Mutating a helical minibinder against a bacterial conserved domain protein

Target, a bacterial conserved domain protein (possibly one domain of it): MSEQALKVVIDEELCKQCELCVAICPMHVLRISSKINSKGFHPAELFDNDKCISCGFCAMTCPERAIAVYKPEVEKA

Starting minibinder, 89 residues: SMEEMREIALIMSAYAIAYYRLMGPPSSEEFYEEGAILFFLLQNKEIRRRFLKIIGGQDDPEKLSDEQLKEILKLFKEVVKEHVPEFLQ

Predicted starting complex, target first:
Amino acid sequence: MSEQALKVVIDEELCKQCELCVAICPMHVLRISSKINSKGFHPAELFDNDKCISCGFCAMTCPERAIAVYKPEVEKA
Amino acid sequence: SMEEMREIALIMSAYAIAYYRLMGPPSSEEFYEEGAILFFLLQNKEIRRRFLKIIGGQDDPEKLSDEQLKEILKLFKEVVKEHVPEFLQ
């Protein structure tokens, strides 16, 4: 098991490289990757998982709904 | 438009930085809930203009002064009070 499960996962095939998620990120932990998807776009990626605060802003702004945000587990009854 | 979405992104980033620096780190649930409210309110151009006036043309919200950050938190509370009762009533 990875010590650092990713807090942000981007569906690389849905991403159209609009860069809104990069712009909205308050911790500046997203960037456009060097990968290329089947439509010719370079999908966004999370490059600093530790700094991510799981706020969900990137998912809110993504017009393709390509982003899932995972929150740290909260100990609650 | 893309320009409007970049305005929204800048304001939300500034709000998160303000909260983190002045209020301390929130839970992810708290930020998600407040972020959703702010994102909804920022669809209103007048509300965006009020936040952008505080930001003063700064492109990097990490460079905002403590005074600007305090004003951002204050404005969020004011805007919620102004608009949320309408939506709840």

The site was largely nonpolar. The binder's first helix lay across target L20, A23, I24, P26 and F57, and its second met target I53, S54, C55, M60 and T61. Binder E29 formed a salt bridge with target K71, and E62, in a binder loop, touched target H28. All structures and binding effects here were computed, reflecting how a structure prediction model judged each interface, and none was measured. Each round mutated the best binder so far, called the reference.

Round 1 combined S13P and F31Y and was predicted to be damaging. S13 had rested on target P26, and F31 on target I53 and C55, but the mutant could not be placed reliably. Proline may have disrupted the first helix, or the tyrosine hydroxyl may have suited its nonpolar surroundings poorly.

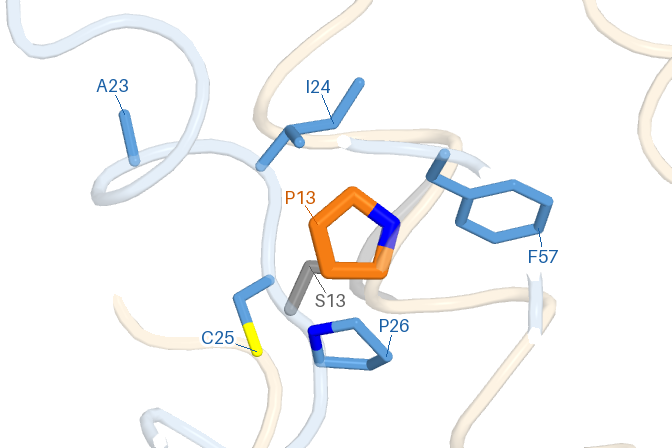
S13P near target I24 and P26, with the old side chain gray, the new one orange and target residues blue. Dashes in these pictures mark polar contacts in a single prediction; some don't hold up in repeat predictions, and the text doesn't count them.

In round 2, F31M was far superior by the score and became the reference. Methionine kept the contacts with target I53 and C55 and added F57, probably because a flexible chain fitted this patch better than a rigid ring. Elsewhere, binder E62 gained a hydrogen bond to target H28.

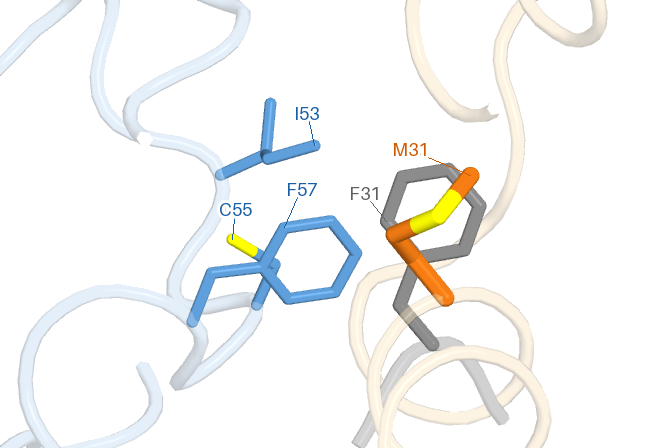
F31M with target I53, C55 and F57.

Round 3 paired G35A with A36V, which was predicted to be very damaging. In the second helix, G35 had grazed target F57 and M60, and A36 had grazed M60. No dependable complex emerged. Added bulk may have held the helix off the target, though neither mutation was tested alone.

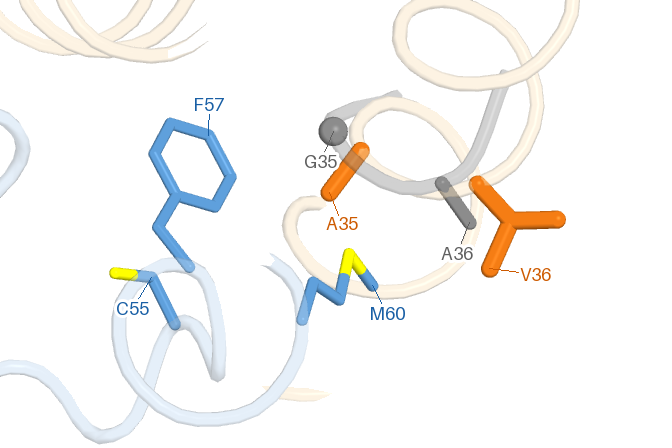
G35A and A36V beside target F57 and M60.

A16E, in round 4, was far inferior by the score. The first-helix alanine had sat against target P26 and F57, and with glutamate the binding arrangement became uncertain. A larger, charged group was probably hard to bury between those nonpolar rings.

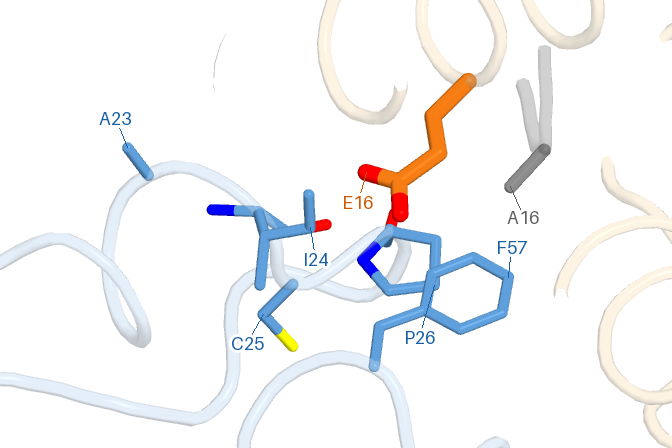
A16E near target P26 and F57.

Round 5 tried E62D, which was predicted to be advantageous and was carried forward. Both loop residues touched target H28 and hydrogen bonded to it, so the contacts did not explain the gain. The shorter aspartate may have held the same bond with less flexibility.

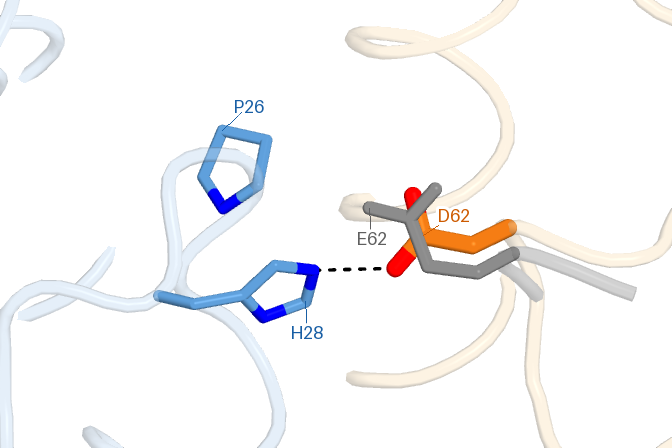
E62D with target P26 and H28.

For round 6, A9I and S28Q together were predicted to be severely damaging. A9 had nestled against target A23 and I24, and S28, in the second helix, against target S54. Both replacements were larger, and either could have caused the crowding that perhaps left the complex unresolved.

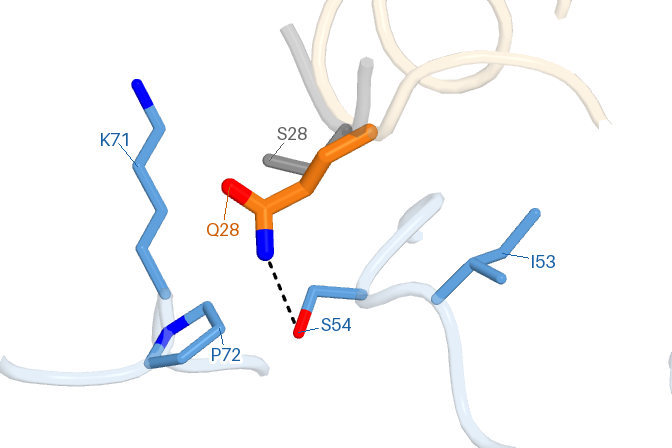
S28Q near target I53, S54 and K71.

Round 7 combined A9I with A36I and came out far inferior by the score. Branched side chains replaced the alanines facing target A23 and I24 and target M60, and again no trustworthy placement resulted. A9I was the shared suspect in rounds 6 and 7, but neither isolated it.

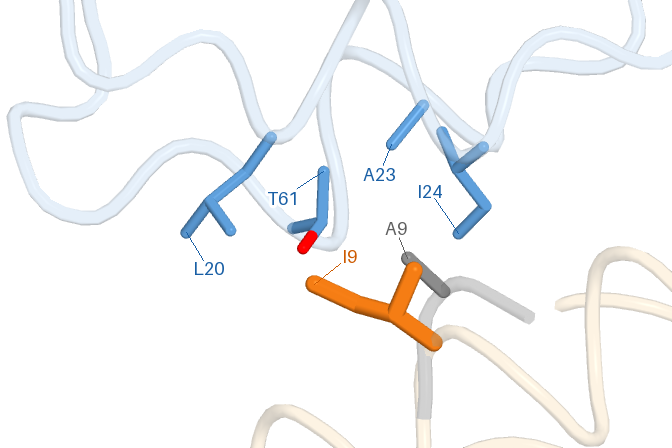
A9I among target L20, A23, I24 and T61.

S28E and A36E, in round 8, were predicted to do heavy damage. The mutant had no convincing bound position. Two acidic groups replaced small residues beside target S54 and M60, so size, charge or both could have been responsible.

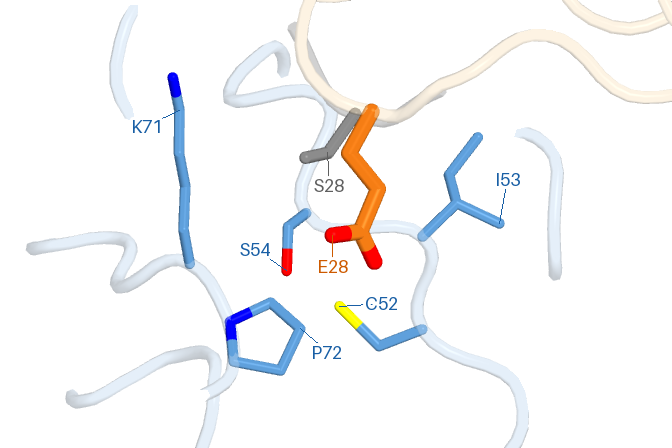
S28E near target S54, K71 and P72.

Round 9 introduced A16T and the reversion M31F, and was far inferior by the score. A16 had contacted target P26 and F57, and M31 target C55 and F57, but the new complex was too uncertain to read. Undoing round 2 probably cost something, and a branched threonine may also have crowded the alanine's space.

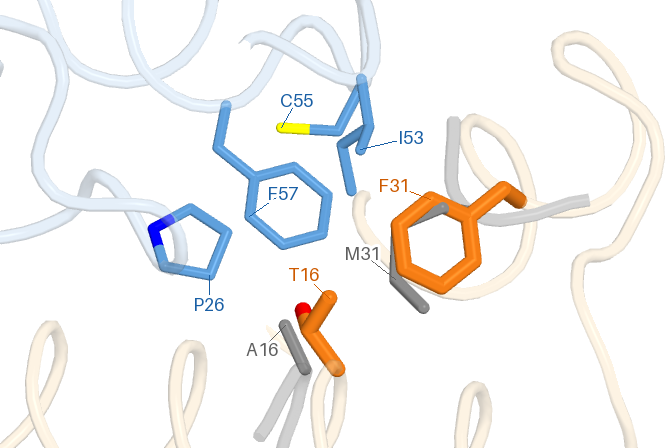
M31F and A16T with target P26, C55 and F57.

In round 10, S13K was predicted to be strongly damaging. Lysine kept the serine's contact with target I24 and added a hydrogen bond to the backbone of target A23. However, binder M5, A9 and S28 lost their respective contacts with target L20, A23 and S54, suggesting that the long side chain shifted the whole binder.

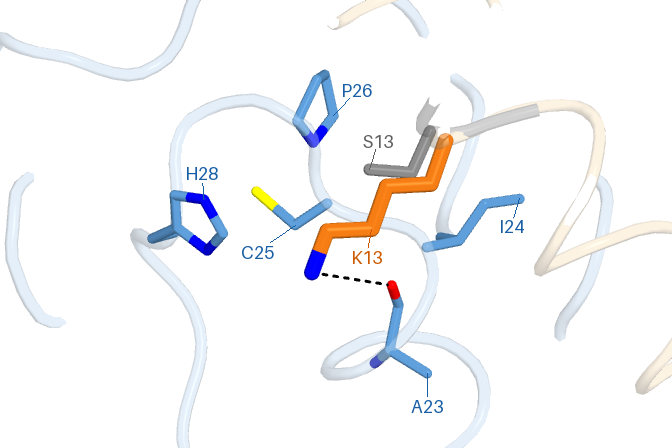
S13K beside target A23 and I24.

Round 11 tested A9L alone, and it was far inferior by the score. Alanine's fit against target A23 and I24 gave way to an ill-defined complex. Since leucine is nonpolar and favors helices, size was the likely problem, consistent with both A9I rounds.

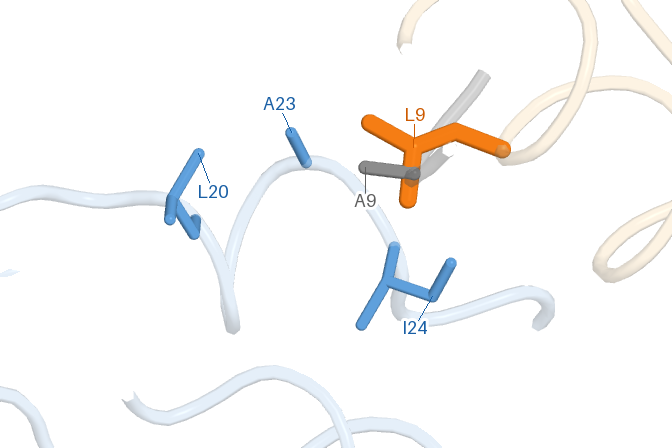
A9L facing target L20, A23 and I24.

Y20I and A36K, in round 12, were predicted to be advantageous, and both entered the reference. Y20, in the first helix, had made no consistent target contact, whereas isoleucine brushed target M27 and I53. K36 lay against target M60 more fully than alanine had, and binder I17 gained contact with target P26. Credit could not be divided, but position 36 evidently had room for a long side chain, perhaps because lysine's hydrocarbon stem could cover the methionine while its charge stayed exposed.

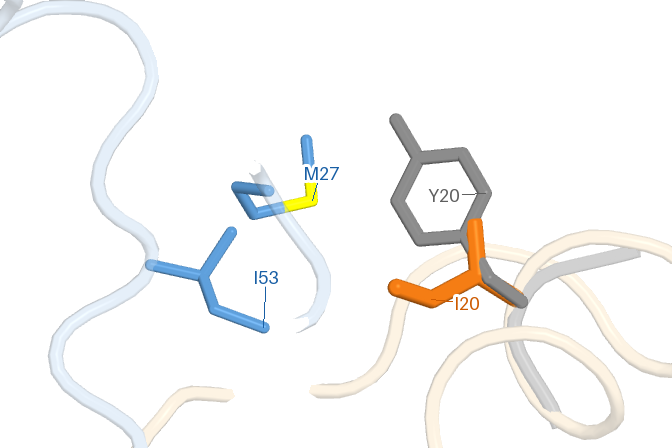
Y20I near target M27 and I53.

Round 13 brought S13Y, predicted to be very damaging. Tyrosine traded the contact with target I24 for P26 and H28, hydrogen bonding to the latter. Meanwhile binder A16, I17 and D62 lost their packing against target F57, P26 and H28, respectively. As with lysine, a new hydrogen bond apparently could not repay the disturbance from a large residue.

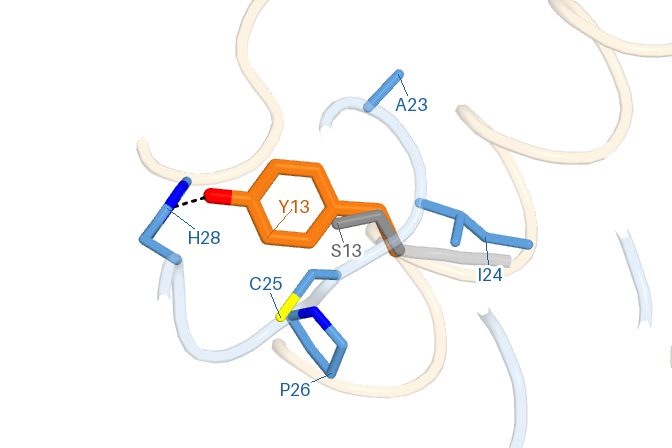
S13Y with target I24, P26 and H28.

I17F, in round 14, was inferior by the score. The first-helix isoleucine had rested against target P26, which phenylalanine only skimmed. The flat ring presumably fitted that spot less well.

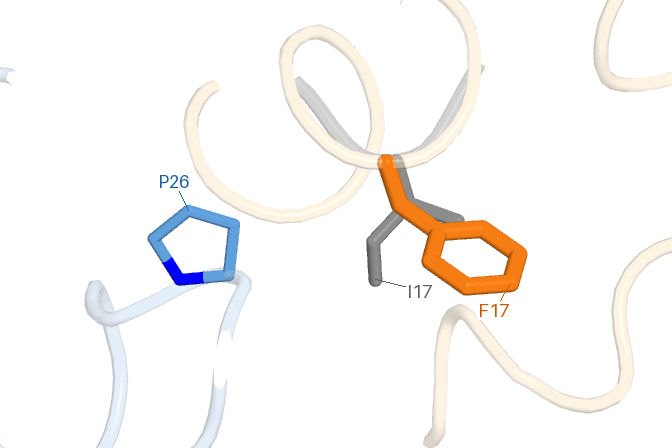
I17F beside target P26.

Round 15 joined R6F and A9S and was predicted to be damaging. In the first helix, R6 had hardly reached target L20, while F6 lay across target E19, L20 and A23. S9 kept the contacts with target A23 and I24 and added a hydrogen bond to target T61. These gains did not explain the outcome, although burying a polar hydroxyl may have been costly.

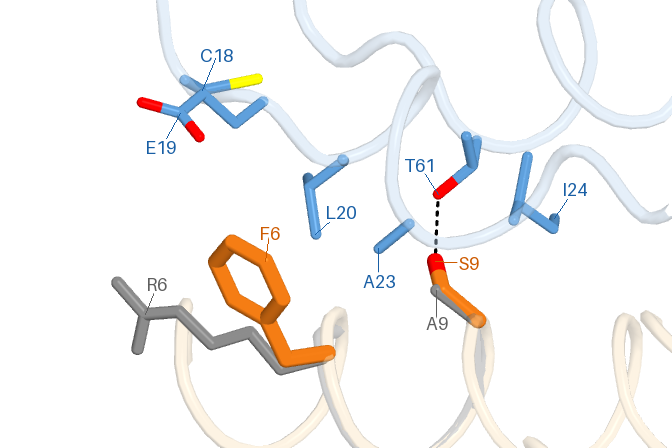
A9S and R6F with target E19, L20, A23, I24 and T61.

In round 16, M5D with R6F was superior by the score and became the reference. F6 again covered target E19, L20 and A23, and D5 touched target L20 as methionine had. Binder F39 gained contact with target T61, while I17 lost target P26. The ring's broader coverage plausibly helped, which would implicate A9S in round 15, but R6F was never tested alone and M5D may have contributed.

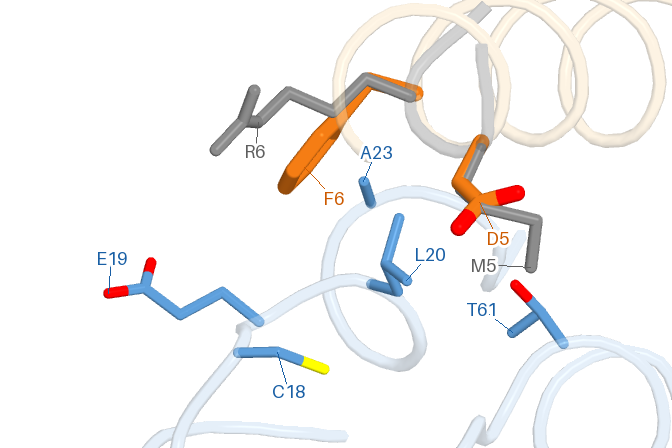
R6F and M5D near target E19, L20 and A23.

The round 16 design was the best overall, carrying M5D, R6F, Y20I, F31M, A36K and E62D. It was far superior to the start by the score, with a confidently predicted interface.

Final sequence: SMEEDFEIALIMSAYAIAYIRLMGPPSSEEMYEEGKILFFLLQNKEIRRRFLKIIGGQDDPDKLSDEQLKEILKLFKEVVKEHVPEFLQ

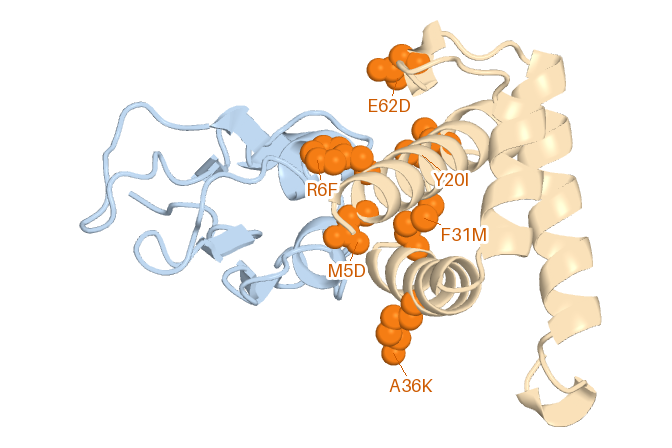
The final complex, with the target pale blue, the binder pale orange and side chains differing from the start as orange spheres.

The predictions favored a close nonpolar fit with small residues at its center. On the binder's first helix, that meant alanine at 9 against target A23 and I24, serine at 13 against I24, and alanine at 16 against P26 and F57. Around them, M2 and F6 covered target L20, and M12 met target I24 and F57. Isoleucine was preferred to phenylalanine at 17.

On the second helix, the clearest predicted preference was flexible methionine at 31, against target C55 and F57. Binder Y32, K36 and F39 surrounded target M60, although K36, like D5, F6 and I20, was supported only as part of a pair. Polar contacts completed the modelled interface: binder S28 hydrogen bonded to target E75, E29 paired with target K71, and a short aspartate at 62 bonded to target H28.

The predictions argued against bulk at binder positions 9 and 13, glutamate at 16, and gaining a hydrogen bond at the expense of neighboring packing. Enlarging 28 or 35, or putting valine, isoleucine or glutamate at 36, was also disfavored, but only in combinations, so those warnings were less certain.